Student: What is the target, and where does the antibody sit on it?

Tutor: It is a phage tail protein from Hyphomicrobiales, possibly a single domain. The site spans two helical stretches and nearby loops. All the structures and binding outcomes here are computational estimates, not measurements.

Student: The target sequence is: MPLIWQNDEIVEVSDEELGPIPGPPPLTVDDYRRAIQAHIDTTARQRNYDSGVTCASYLGSTNTAWAAEATAFVAWRDAVWAHAYTELAAVEAGEREQPTVAEIVDELPAMGWPA

The starting antibody Fv is: VH: QVQLQESGAEVMKPGASVKISCKATGYTSKSNGIEWVKQRPGHGLEWIGEILANVGTIYYNEKFKGKATFTADTSSNTAYMQLSSLTSEDSAVYYCARVNKKGGYWGQGTTLTVSS VL: DIELTQSPATLSVTPGDSVSLSCRASQSVYNKLHWYQQKSHESPRLLIKYATELESGIPSRFSGSGSGTDFTLSINSVETEDFGMYFCQQSYQQPFTFGGGTKLEIK

Co-folded model of the target and the binder:
């Protein structure tokens, strides 16, 4: 049985009720995930890393400055996803109204690069 | 405090295209969102859409798809809106805005006049 | 699209009067409702964000209340600089939409 969001609730609907819904397509979990990943990659580019994956690859770097940056970045990235999953759970529990993509991105933890 | 500075007034012929700029200074949120709004006398305010420049996301009001195109240059902190295939219905004042939990800031408006 | 209906269309008052402006949404927008003032030949100016939060630099005679579908902007003791247009806007569901406005004018 399909479940959908309706009036801030998850409800059970019949296949017959799943006909075309007028208006713009709703935001999906994937829309939020892509925006959060884009923010992570943009943050890595502040220190001239090509992406978040590239920044994280320096964890074992023999250059101590690069290794320190990678360590701080990975801790921050993990905090970003921890926040995102916490807020998703709050929305699913009805404890929070569904945010816009901009709202979720703007409330993510700030990155603190080492000196 | 955020300030938004739009490009100057434009007079255009039907069928032309125009590109309006919006340069932001001051605080920039993580998403770096810029919204665009149209105002005609007697028609109120219409939301055209928004660009989240730092995450590459663009939203268009369906009414303006094919009419408006958003771009941004994050290095200069400038957003752009291009309006294509201009008609007299496009004559309006166009605002850029940045509105988030920290505050709401609007450009001074760009007057577009489309006449034959 | 979520329709915002503002009432009344026009309010004629004397400076010193207290007024309330209404905005009704066609469906719940929770607290994602914002109030703007626009004076002749100026950009809109944010007054109230998220239904009740006073924007920095806005006089405390302005206040907002409501949630869901029914929202109110209140101006306690209207001053001469307060005359102009007032719009509500929702930011819950795209496309974001504005109300048709309420004109506040001198009696």
């Amino acid at each position: 049985m399909p479940l959908i969001w309706q009036n801030d609730e998850i409800v059970e609907v019949s296949d017959e009720e799943l006909g075309p819904i007028p208006g713009p397509p709703p935001l999906t979990v994937d829309d939020y995930r892509r925006a959060i990943q884009a923010h992570i990659d943009t943050t890595a580019r502040q220190r001239n890393y090509d992406s978040g994956v590239t920044c994280a690859s320096y964890l074992g770097s023999t250059n101590t400055a690069w290794a320190a940056e990678a360590t701080a970045f990975v801790a921050w990235r993990d905090a970003v996803w921890a926040h995102a999953y916490t807020e998703l759970a709050a929305v699913e529990a009805g404890e929070r109204e569904q945010p816009t993509v901009a709202e979720i991105v703007d409330e993510l933890p700030a990155m603190g690069w080492p000196a | 405090q955020v300030q938004l500075q739009e490009s100057g007034a434009e007079v255009m012929k039907p069928g032309a295209s125009v590109k309006i700029s919006c340069k932001a200074t001051g605080y920039t949120s993580k998403s770096n969102g810029i919204e665009w709004v149209k105002q005609r006398p007697g028609h109120g305010l219409e939301w055209i859409g928004e660009i989240l420049a730092n995450v590459g996301t663009i939203y268009y009001n369906e009414k303006f798809k094919g009419k408006a195109t958003f771009t941004a240059d994050t290095s200069s902190n400038t957003a752009y809106m291009q309006l294509s295939s201009l008609t007299s219905e496009d004559s309006a004042v166009y605002y850029c805005a940045r509105v988030n939990k920290k505050g709401g800031y609007w450009g001074q408006g760009t007057t577009l006049t489309v006449s034959s | 699209d979520i329709e915002l209906t503002q009432s009344p269309a026009t309010l004629s008052v004397t400076p010193g009067d207290s007024v309330s402006l209404s905005c009704r949404a066609s469906q719940s927008v929770y607290n994602k409702l914002h109030w703007y003032q626009q004076k002749s030949h100026e950009s809109p100016r944010l007054l109230i964000k998220y239904a009740t939060e006073l924007e920095s630099g806005i006089p405390s005679r302005f206040s907002g209340s409501g949630s869901g579908t029914d929202f109110t902007l209140s101006i306690n003791s209207v001053e001469t600089e307060d005359f102009g247009m007032y719009f509500c806007q929702q930011s819950y569901q795209q496309p974001f939409t504005f109300g048709g406005g309420t004109k506040l004018e001198i009696k």

How are residues named?

Tutor: Numbering is sequential along each chain. H: and L: mark the antibody's heavy and light chains, and target residues have no prefix. Each candidate is built on and compared with the template, the best design so far.

Student: How does H:V55->L/L:Y30->L fare against the template?

Tutor: It is predicted to fare far worse. In the template, H:V55 rests against A35, A38 and H39, and L:Y30 against E97. The candidate cannot be placed reliably. Leucine at H:55 may crowd the target's helix, but the mutations' effects cannot be separated.

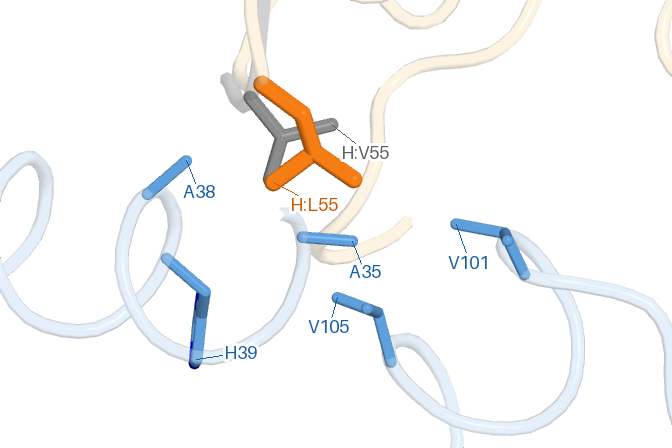
H:V55->L is shown near A35, A38 and H39, with the old side chain gray, the new one orange and target residues blue. Here and below, any dashes link polar atoms that lie close in one sampled model; some don't hold up in repeat predictions, and the text doesn't count them.

Student: What's the likely effect of H:L52->F?

Tutor: A large predicted loss in binding. The leucine lies against V101 and A102, and phenylalanine leaves the binding arrangement uncertain. A rigid ring may fit this small nonpolar patch poorly.

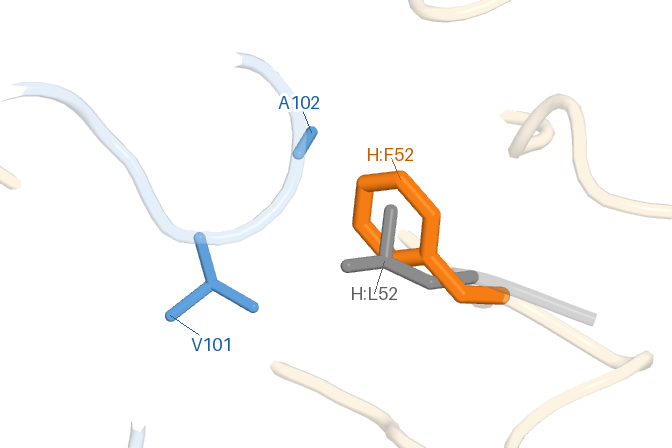
H:L52->F is overlaid on the template's pose beside V101 and A102.

Student: Would L:Y30->F be expected to bind less well?

Tutor: No, better binding is predicted, and this becomes the template. The ring still contacts E97, so the hydroxyl seems dispensable. Nearby, L:K32 gains a hydrogen bond to the Q98 backbone, which may contribute.

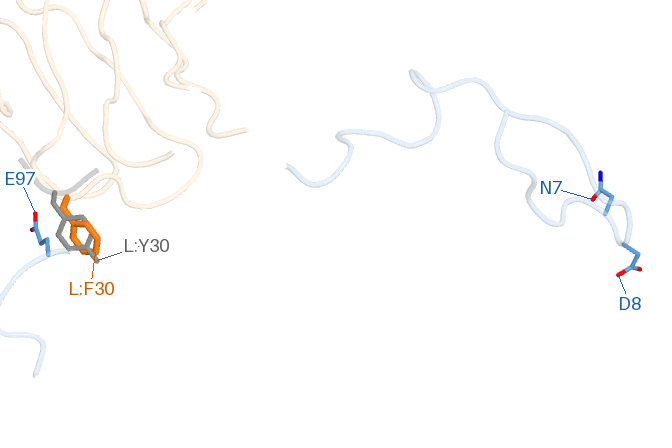
L:Y30->F is shown with N7, D8 and E97.

Student: Is H:N54->Y expected to enhance or reduce affinity?

Tutor: It is expected to reduce it sharply. H:N54 hydrogen-bonds to T42 through its own backbone, and the candidate has no dependable placement. Tyrosine has those backbone atoms too, so the contact alone doesn't explain the loss; the loop's shape may change.

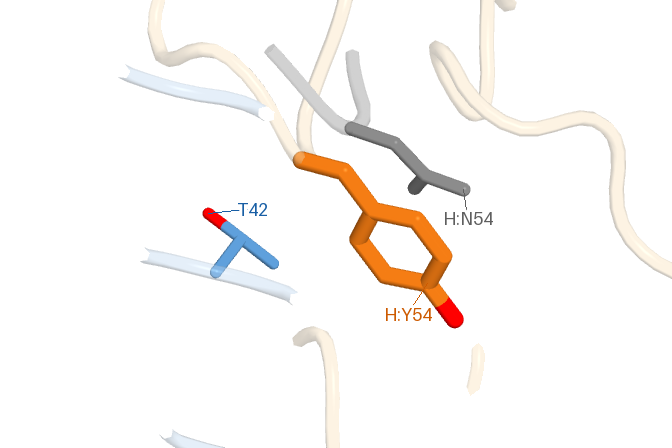
H:N54->Y is shown beside T42.

Student: How does L:K32->H compare with the template?

Tutor: Far worse, by prediction. The lysine forms a salt bridge with E103 and bonds to the Q98 backbone. Histidine, shorter and mostly neutral, probably cannot replace it, and no convincing complex emerges.

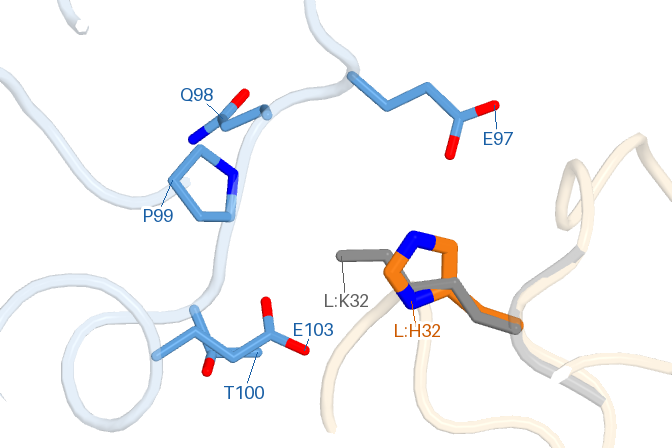
L:K32->H is overlaid on the template's pose near Q98 and E103.

Student: What is H:V55->A likely to do?

Tutor: Predicted binding falls steeply. The valine touches A38 and H39 in this template, while the candidate's position is unresolved. Trimming its methyl groups probably removes useful packing against the helix.

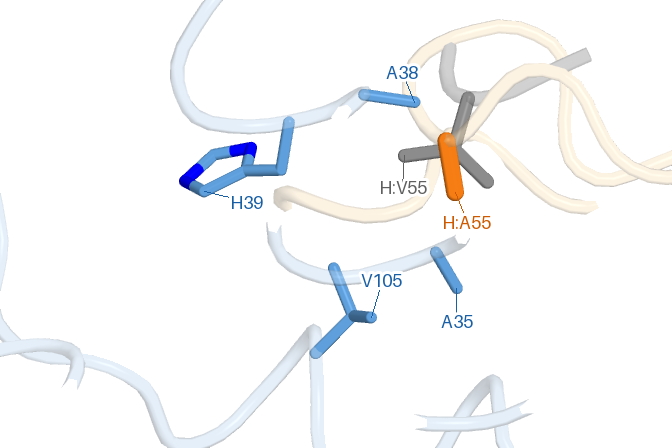
H:V55->A is shown with A35, A38, H39 and V105.

Student: Is H:S31->I/L:F30->Y predicted to weaken binding?

Tutor: Yes, it is predicted to weaken it greatly, with no trustworthy geometry. H:S31 nestles against A102 and V105 and hydrogen-bonds to D106 through both side chain and backbone. Isoleucine adds bulk and lacks the hydroxyl. It is the likelier culprit, though untested alone, since L:F30->Y merely restores the starting residue beside E97.

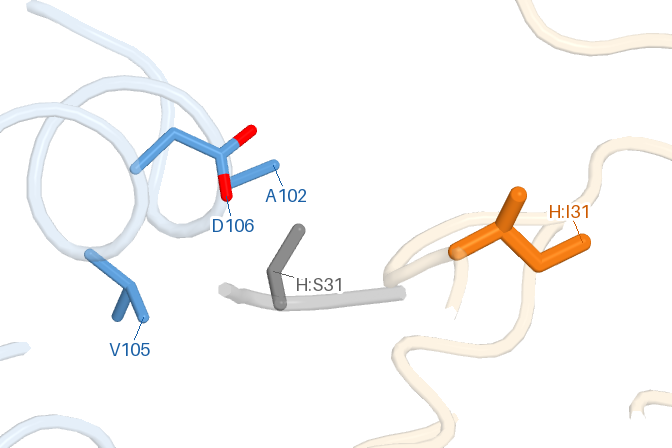
H:S31->I is overlaid on the template's pose near A102, V105 and D106.

Student: Is H:K30->F expected to be affinity-enhancing or affinity-reducing?

Tutor: It is expected to be strongly reducing. The lysine lies along H39, V105, D106 and L108, hydrogen-bonding to the backbones of D106 and L108. A phenyl ring cannot donate such bonds, which may be why the candidate finds no clear position.

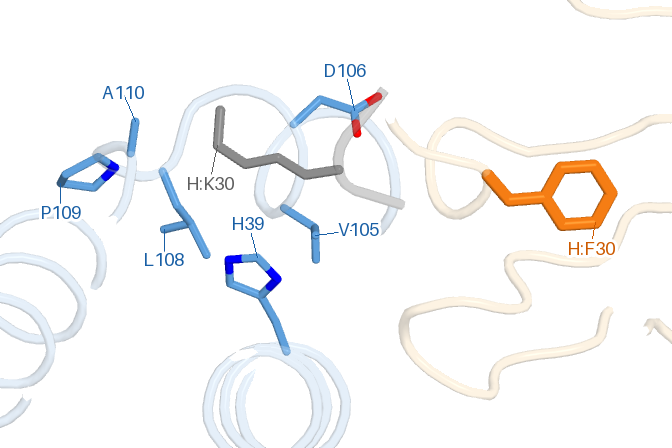
H:K30->F is overlaid on the template's pose among H39, V105, D106 and L108.

Student: How does the H:S29->K candidate fare?

Tutor: It is predicted to fare much worse. Serine hydrogen-bonds to D106, and with lysine the complex is poorly defined. An opposite charge near that aspartate is apparently not enough; the long side chain may not fit.

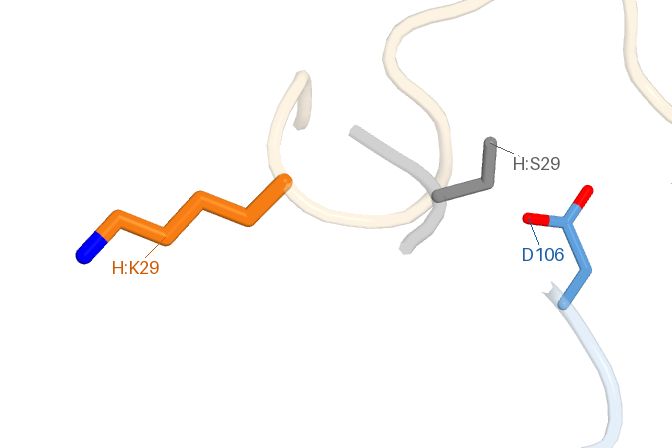
H:S29->K is overlaid on the template's pose beside D106.

Student: What's the likely effect of H:K30->N?

Tutor: A large predicted gain, and it joins the template. Asparagine keeps the packing with H39, V105 and D106, and its own backbone still bonds to D106. Its side chain now bonds to the backbones of V105 and L108, instead of D106 and L108. A short amide that both donates and accepts hydrogen bonds plausibly suits exposed backbone better than flexible lysine.

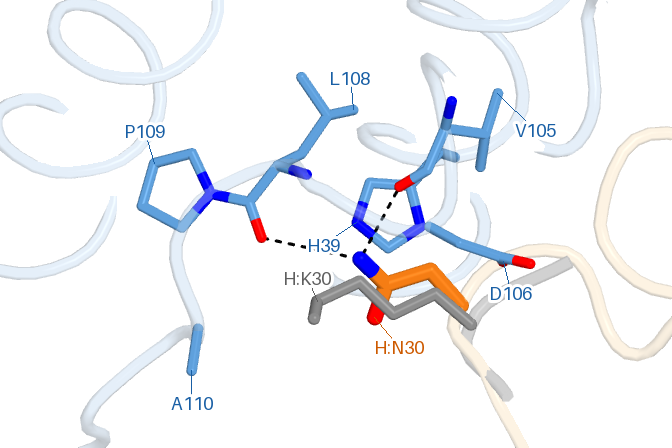
H:K30->N is shown among H39, V105, D106 and L108.

Student: Would H:S29->Y be expected to bind less well than this template?

Tutor: Yes, weaker binding is predicted. Serine's hydrogen bond to D106 gives way to a glancing contact. Elsewhere, H:K101 comes close to the target's R96, and their positive charges may repel.

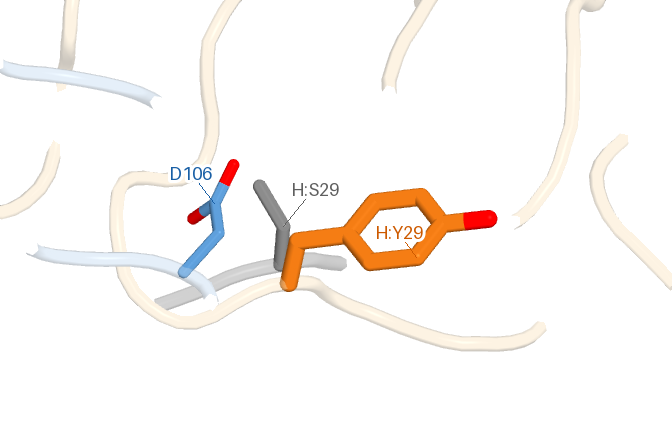
H:S29->Y is shown beside D106.

Student: Is H:L52->W expected to raise or lower affinity?

Tutor: It is expected to lower it greatly. Where leucine fits against V101 and A102, tryptophan yields no reliable arrangement. Together with phenylalanine, this suggests too little room for an aromatic ring.

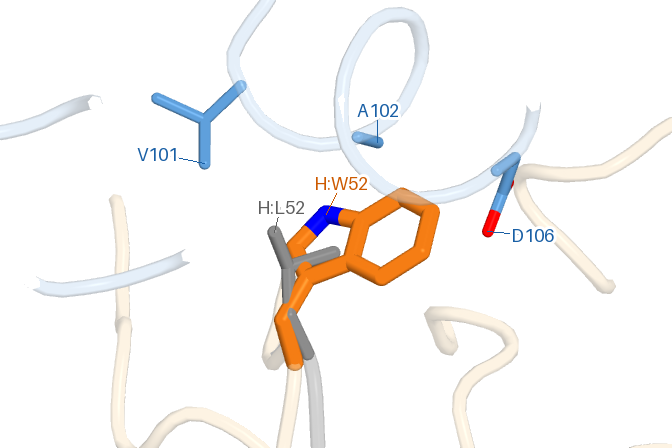
H:L52->W is overlaid on the template's pose near V101, A102 and D106.

Student: How does H:S29->P/L:N31->S fare?

Tutor: It is predicted to fare better, and both mutations are kept. Proline gives up the hydrogen bond to D106 and only grazes it. L:N31 has no consistent contact, whereas L:S31 hydrogen-bonds to E97 through side chain and backbone, and L:Y50 gains packing against E103. These contacts may outweigh the lost bond, or proline may steady its loop; neither mutation can be credited alone.

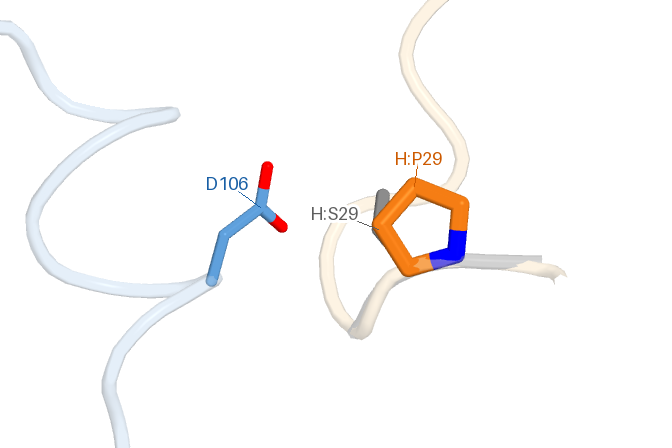
H:S29->P is shown beside D106.

Student: What effect is L:S31->Y/L:Y50->F likely to have?

Tutor: A loss in predicted binding. Tyrosine at L:31 loses serine's bonds to E97 and makes no lasting contact. At L:50, phenylalanine lacks the hydroxyl that bonds to E103 and hardly reaches that residue. Both glutamates lose a donor, so either mutation could be responsible.

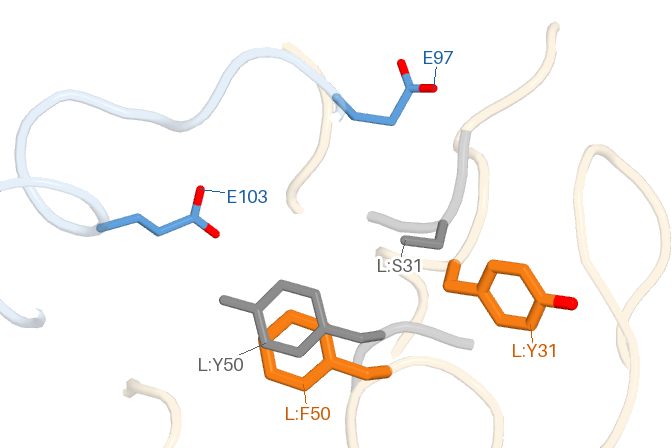
L:S31->Y/L:Y50->F is shown with E97 and E103.

Student: Is H:T57->I expected to weaken binding?

Tutor: No, better binding is expected, and the mutation is carried forward. Threonine has no stable contact, while isoleucine rests against A35. H:V55 loses contact with A35 and V105, but the larger nonpolar side chain at H:57 seems to more than compensate.

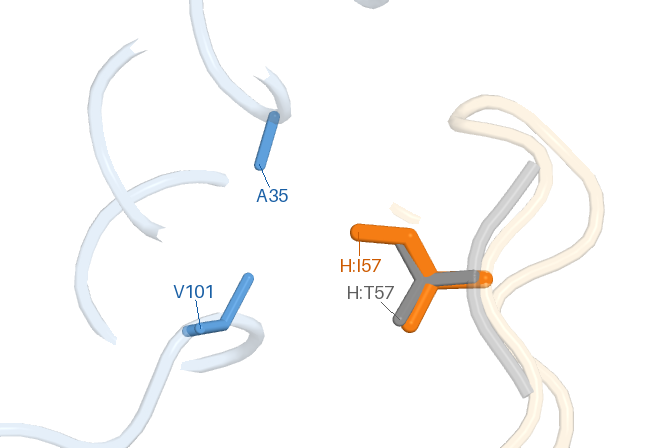
H:T57->I is shown with A35 and V101.

Student: Which design is best overall?

Tutor: The one carrying H:S29->P/H:K30->N/H:T57->I/L:Y30->F/L:N31->S. It is predicted to bind far better than the start, with a confidently modelled interface. Its sequence is: VH: QVQLQESGAEVMKPGASVKISCKATGYTPNSNGIEWVKQRPGHGLEWIGEILANVGIIYYNEKFKGKATFTADTSSNTAYMQLSSLTSEDSAVYYCARVNKKGGYWGQGTTLTVSS VL: DIELTQSPATLSVTPGDSVSLSCRASQSVFSKLHWYQQKSHESPRLLIKYATELESGIPSRFSGSGSGTDFTLSINSVETEDFGMYFCQQSYQQPFTFGGGTKLEIK

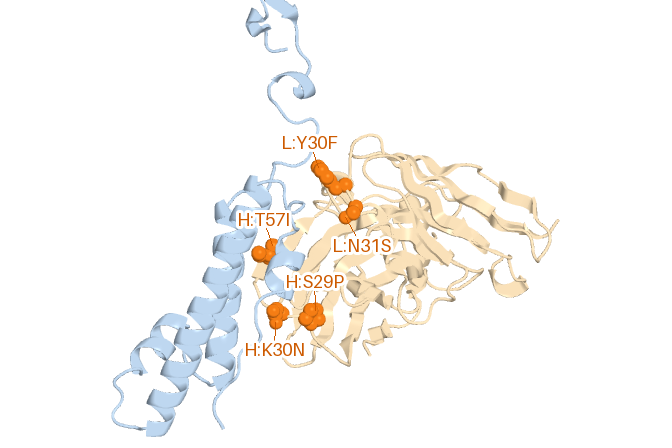
The whole final complex is shown with the target pale blue, the antibody pale orange and side chains that differ from the start as orange spheres.

Student: So what does this target want from a binder?

Tutor: Around V105 and D106, the predictions favor compact polar side chains: H:N30 bonding to the target's backbone and H:S31 to the aspartate, with H:P29 packed alongside. On the nonpolar helix surfaces they favor aliphatic ones: H:L52 on V101 and A102, H:V55 on A38 and H39, and H:I57 on A35, while the backbone of H:N54 holds T42.

For the glutamates, they favor hydrogen-bond donors and a positive charge: L:S31 at E97, beside the ring of L:F30, and L:K32 and L:Y50 at E103. L:P95 adds packing against P24.

They disfavor aromatic replacements at H:29, H:30, H:52 and H:54, lysine at H:29, alanine at H:55 and histidine at L:32. Less certainly, since the evidence comes from paired mutations, they also argue against enlarging H:S31, H:V55 or L:S31, or removing the hydroxyl of L:Y50.